# Changing a minibinder against adenylate kinase

Our target is adenylate kinase: MIIFFGPAGAGKSVQGQILAARHGWRWLSAGQLLRDTHDGELIHRMQSGELVPVEIINGLMGEALNKAKDINGVILDGYPRQLEQAKWLIESQSHHGQDVKLVIVLEVPRDEILERLRVRGRVDDTPEAIDKRLSIYRGEIYPILDYLNDNNIPIIHMSGVGTVGQVHDEIEKELVSRGIVEGAK

We start from this minibinder: GKKERMKKLKKEKKELEKLAEKILEENPKNYYLVDYAIDGLDIVEYILSVMEEFDEDEISEEMKKILEILEKKFLKILEFLKEIEKARQ

Structure prediction before any mutation:
């Protein structure tokens, strides 16, 4: 499976979704797993504003990965977000049959993110709020990247600058070079 | 047609923006739902950007198929977050 990381405004979700659509892969995110739950008590807890416990998210992810074991590939988007989730994911690989093949970190300069969000004209997108979200993002993923690197998972940093198509082409080229997808010809 | 579809998507984008703001205000640590809302906004903004720049006959069949998949995912995100916020009044 492939793990995607990137801050808000980097275009991470669009890139993962295009790859999944192109290659017939399963796209999994914590939000999508929560949407697909049929547990009415969990839905009620979310409606009351409660945070979803890590063990519940890990359980939902484990079920989804088990269902995906016969699918050509899986993209994880926004998971893991905590070191404990990364540890669980690596420790459970043999159970799910979905080994982590690659981690892609989309890099977009701060000024580019600010410009993208400024053009959107969103009311809650002050530079201070954006800087705080970027700081939180970095604090969350850095321990995760260290852990994955210590477990010999390949991690690549790719530019998210350019058109959606240009960024997609560079990601696809990297996947071909690694033998994750077959090259065109 | 295209103008009505774009008008509907722009309205739905605004709905999702309001939902994202409410989720963030209610609990800024609710990052799973906030991130999911942001995913939906990124998707619909990309769809609209393509529709604004190109007419339907200028878009390849592969790209049309990808855009349909993306729109379906956006609408599922919007519907879910509307349901979450519906009970919070």

All the structures and binding outcomes here are computed predictions, not measurements.

## Y31W, L70Y, F80Y and A87S

We begin with four changes to the binder. Y31 touches the target's R81 and Q82, L70 its Q17, F80 its L34, R35 and M46, and A87 its Q47.

The variant ranks far lower than the start, which remains the running best. It cannot be placed reliably on the target. Every replacement is larger, so crowding is plausible, but we cannot single out a culprit.

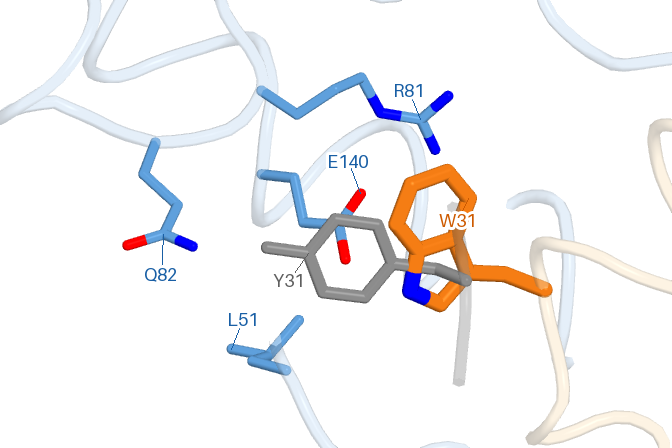
Y31W near target L51, R81, Q82 and E140, with the old side chain gray, the new one orange and target residues blue. Each close-up shows one of several predicted models, with close polar atoms joined by dashes; only those that persist from model to model count as bonds in the text.

## K73E

Now we reverse a charge on the binder's third helix, where K73 hydrogen-bonds to target Q17.

Predicted binding is improved, and this becomes the running best. E73 forms a salt bridge with target R35, and binder D35 gains one with target R133. An acid probably suits the neighborhood of R35 better than another positive charge does.

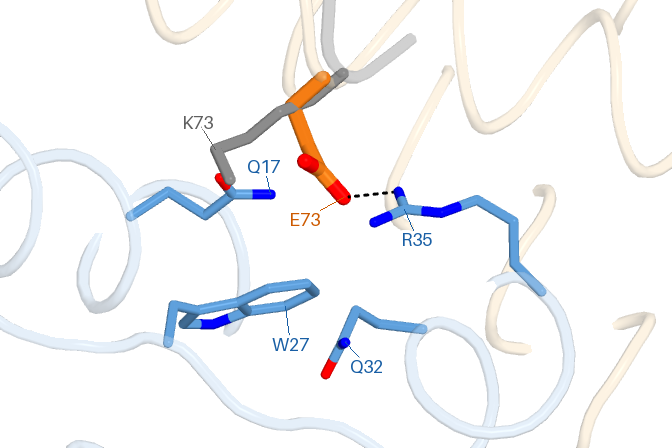
K73E with target Q17, W27, Q32 and R35.

## L70Y and E73Q

This step enlarges L70, which rests against target Q17, and neutralizes E73, the partner of target R35.

Computed binding goes down sharply, so we keep neither change. Y70 hydrogen-bonds to the backbone of target I18, but Q73 only grazes R35, and the salt bridges to target R22, R35 and R133 disappear. Lost charge pairing may outweigh what the tyrosine adds.

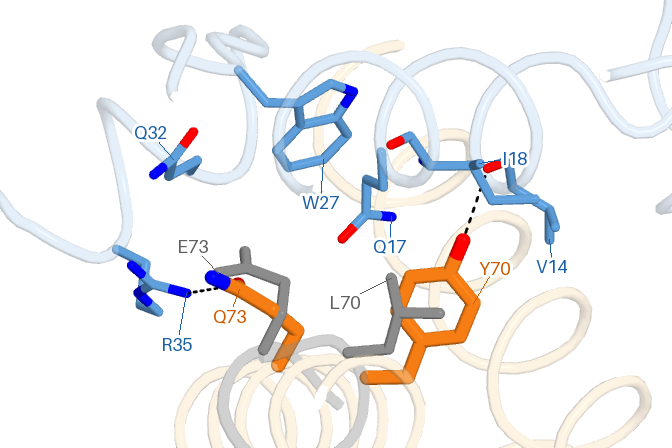
L70Y and E73Q with target V14, Q17, I18, W27, Q32 and R35.

## K29D

Let's move to a binder loop, where K29 lies against target L51.

Predicted binding is essentially unchanged, and the running best stands. The shorter aspartate hardly reaches L51, suggesting that this contact matters little.

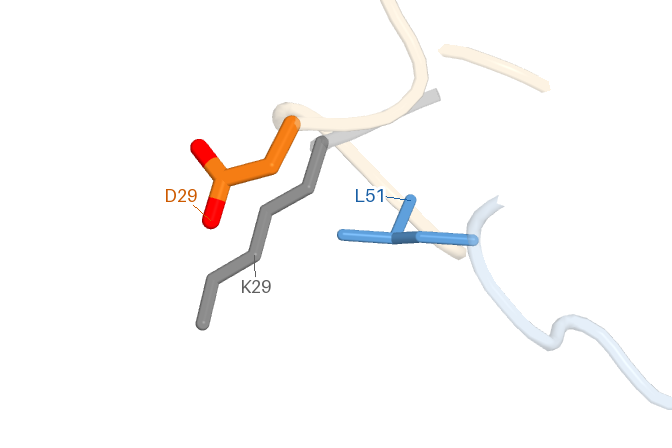
K29D beside target L51.

## E45Q, E62W, I84F and R88Q

Here E45 and E62 form salt bridges with target R120 and R22, respectively. I84 touches target M46 and Q47, and R88 hydrogen-bonds to that glutamine's backbone.

The variant ranks about level with the running best and is set aside. Both bridges go, but W62 lies against target I18 and R22, while F84 and Q88 hydrogen-bond to Q47. Gains and losses may cancel.

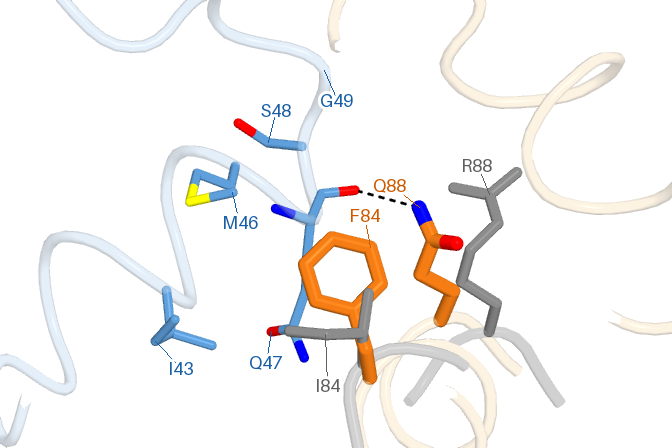
I84F and R88Q with target I43, M46, Q47, S48 and G49.

## K29W

Back in the loop, the lysine touching target L51 becomes tryptophan.

Computed binding holds roughly steady, so K29 stays. W29 preserves the contact, but with a small acid and a large ring faring alike, this position seems tolerant.

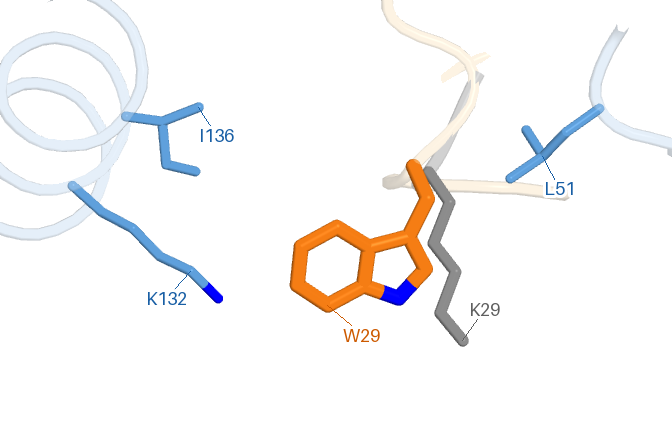
K29W with target L51, K132 and I136.

## D35Q and I84H

D35, on the binder's second helix, pairs with target R81 and R133. I84, on the third, sits against target M46 and Q47.

Predicted binding is greatly reduced, and both changes are dropped. Q35 makes neither salt bridge. H84 has a backbone hydrogen bond with Q47, but binder F80 loses target L34 and M46. Either the missing charge or the looser hydrophobic fit could be responsible.

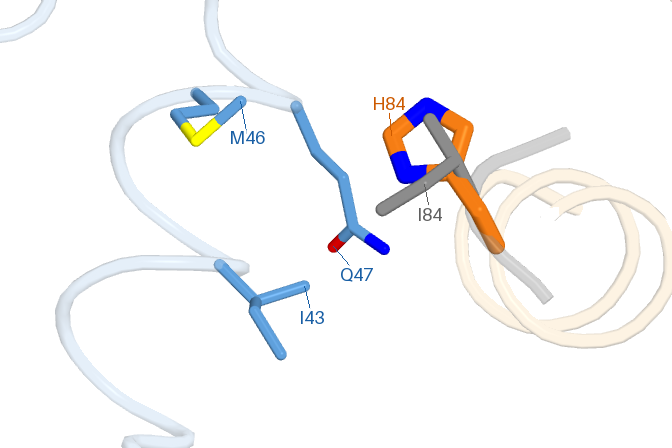
I84H with target I43, M46 and Q47.

## Y36M

Next consider Y36 on the second helix, which touches target W27, G31 and Q32 and hydrogen-bonds to target R35.

The methionine variant ranks higher and becomes the running best. M36 itself retains only G31, while binder E73 gains target W27 and binder F80 gains target I43. The contacts don't readily explain the result, though a slimmer, flexible side chain may let its neighbors settle.

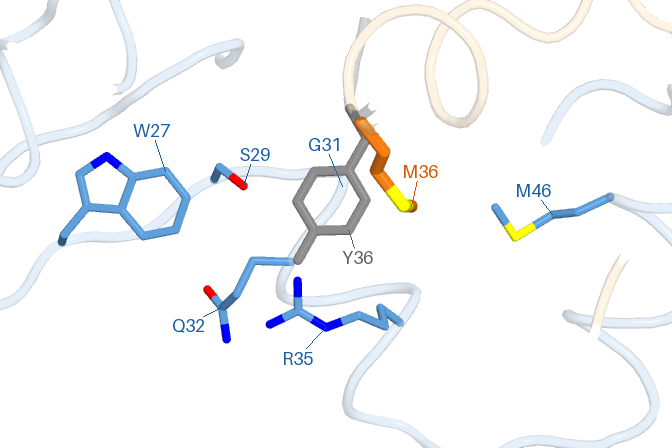
Y36M with target W27, S29, G31, Q32, R35 and M46.

## Y46I

Farther along that helix, Y46 covers target V14, I18 and V164.

Computed binding goes down, and we keep the tyrosine. I46 reaches V14 and V164 but misses I18, so this hydrophobic patch probably prefers the broader side chain.

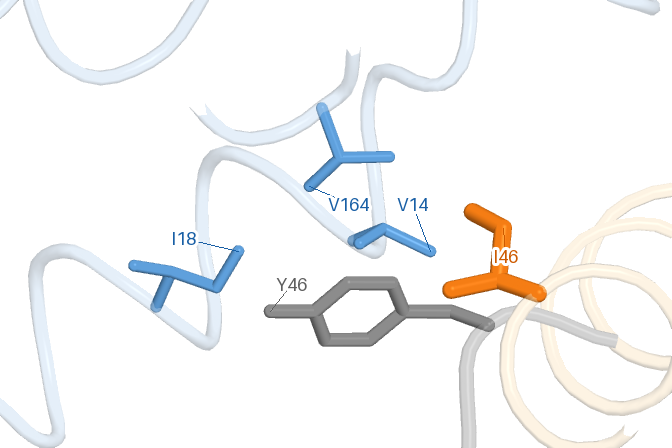
Y46I with target V14, I18 and V164.

## E73H and F80I

Both positions meet target R35: E73 through its salt bridge, and F80 through a ring that also touches target I43 and M46.

This pair ranks much lower, leaving the running best in place. H73 hydrogen-bonds to target Q17 without bridging to R35, and I80 trades I43 and M46 for target Q32. New salt bridges elsewhere apparently cannot compensate, though we can't divide the cost between the changes.

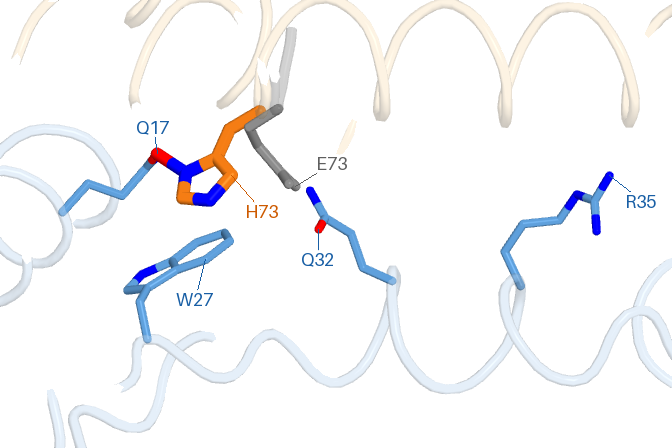
E73H with target Q17, W27, Q32 and R35.

## Y31F, E45V, F80L and I84A

Going into this step, Y31 leans on target R81 and E45 pairs with target R120. Between them, F80 and I84 cover target R35, I43, M46 and Q47.

Predicted binding is heavily reduced, and nothing carries forward. The modelled complex is too uncertain to read contacts from. Trimming several interface side chains at once may simply remove too much.

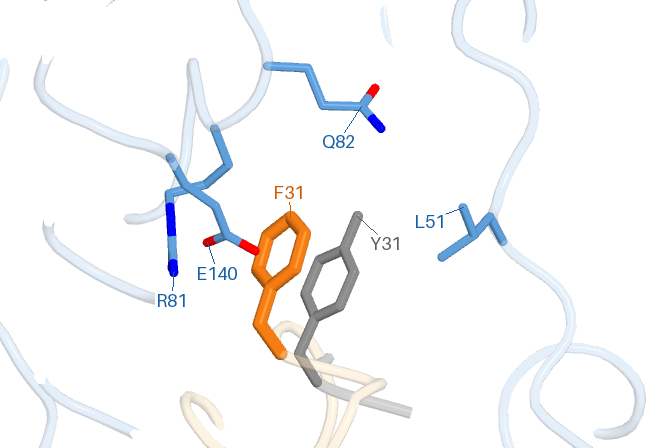
Y31F with target L51, R81, Q82 and E140.

## D35W, D39Y, F80Y and A87S

D35 pairs with target R81, while D39 touches target S13, close to the like charge of target D77. F80 meets the target's R35, I43 and M46, and A87 its Q47.

Computed binding goes down steeply, so the running best stays. No dependable binding arrangement emerges. Putting bulky rings in place of small acids could cost both room and charge pairing, but that remains a guess.

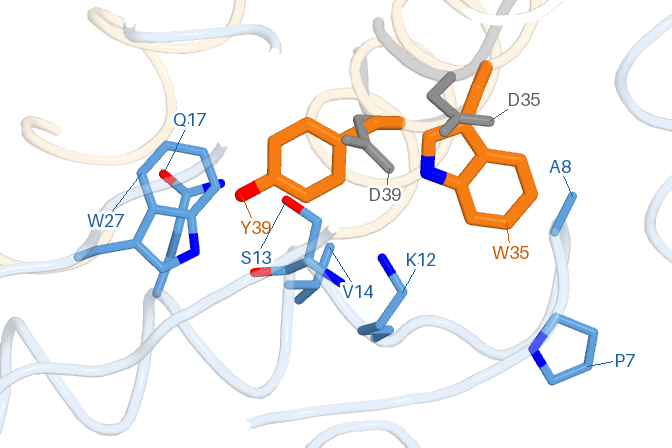
D35W and D39Y, overlaid on the earlier design's pose, with target P7, A8, K12, S13, V14, Q17 and W27.

## N27L and I38D

N27, in the binder's loop, only brushes target G49. I38, on the second helix, contacts target A8.

Together these changes rank higher, and we carry both forward. L27 stays at the margin, whereas D38 forms salt bridges with target R122 and R133, and binder D39 gains a hydrogen bond to target S13. The new acid is the likelier cause, although it is never tested alone.

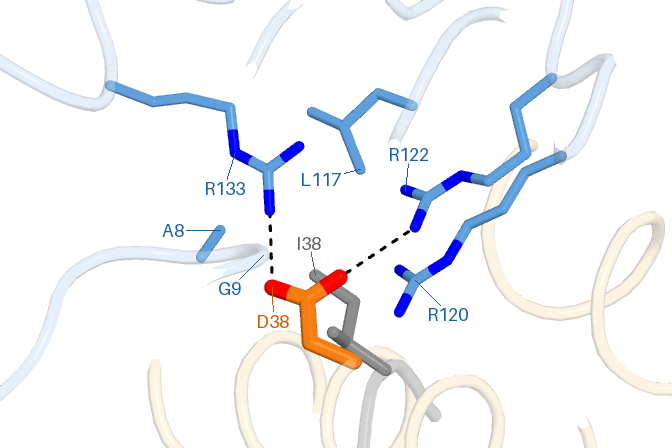
I38D with target A8, G9, L117, R120, R122 and R133.

## D42N, E62Y, K76S and R88S

This step removes four charges. D42 pairs with target R120 and E62 with target R22. K76 sits beside the positive target R35, and R88 hydrogen-bonds to the backbone of target Q47.

Computed binding goes up, giving us a new running best. N42 hydrogen-bonds to R120 and touches target G11, Y62 lies against R22, S76 hydrogen-bonds to R35, and S88 still meets Q47. Binder D38 loses its bridges to target R122 and R133. Relieving repulsion at R35 plausibly helps, but the credit belongs to the group.

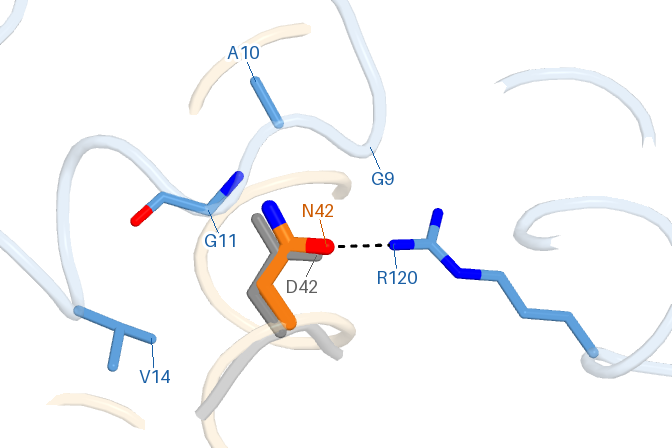
D42N with target G9, A10, G11, V14 and R120.

## L27R

We return to the loop, where L27 skims the target from M46 to G49.

Predicted binding is about the same, so leucine stays. R27 adds a hydrogen bond to the backbone of target Q47, perhaps worth little at an edge where water can do the same job.

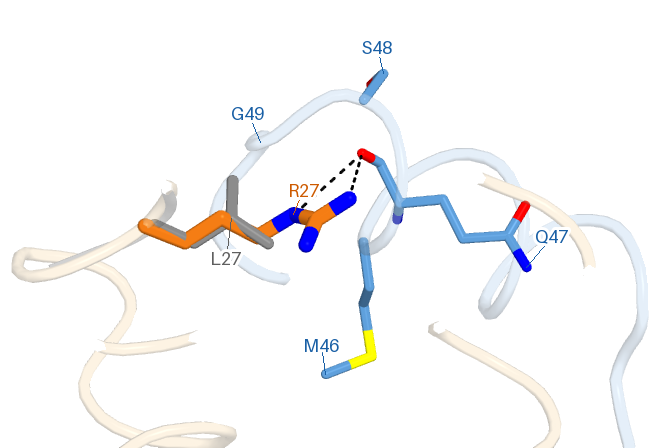
L27R with target M46, Q47, S48 and G49.

## N27L, Y36M, I38D, D42N, E62Y, K73E, K76S and R88S together

The best design overall carries these eight changes. It ranks far higher than the start, and its interface is predicted with confidence.

Here is its sequence: GKKERMKKLKKEKKELEKLAEKILEELPKNYYLVDMADDGLNIVEYILSVMEEFDEDEISEYMKKILEILEKEFLSILEFLKEIEKASQ

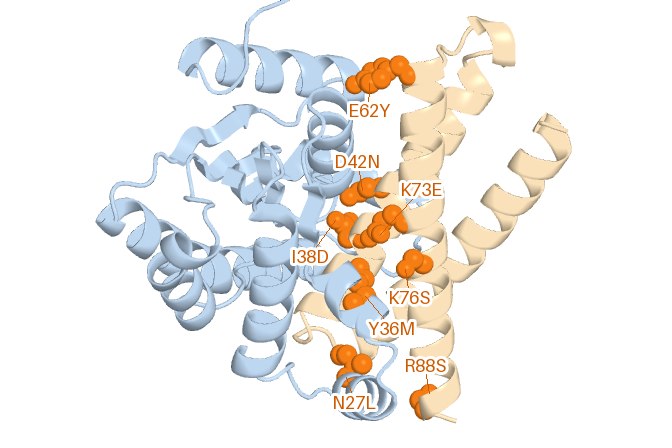
The whole final complex, with the target pale blue, the binder pale orange and side chains that differ from the start as orange spheres.

So what does this target want? The predictions favor acids facing its basic residues. In the final model, binder E73 pairs with target R35, D35 with target R81, D39 with target K12, and D38 and E45 with target R120. Only E73 has the support of a change made alone. Not every bridge is needed, since the best design has neutral residues at binder positions 42 and 62.

The predictions also favor aromatic rings on the hydrophobic patches: Y46 over target V14 and V164 and, less certainly, F80 over target I43 and M46. Binder Y31 and Y32 add further ring contacts and hydrogen-bond to target Q85. Near target R35, methionine is preferred to tyrosine at binder position 36, and a small polar residue fits at 76. Binder loop positions 27 and 29 appear forgiving.

What the predictions disfavor is lysine at binder position 73, a smaller side chain at 46, and combinations that remove the acid at 35 or 73 or replace F80.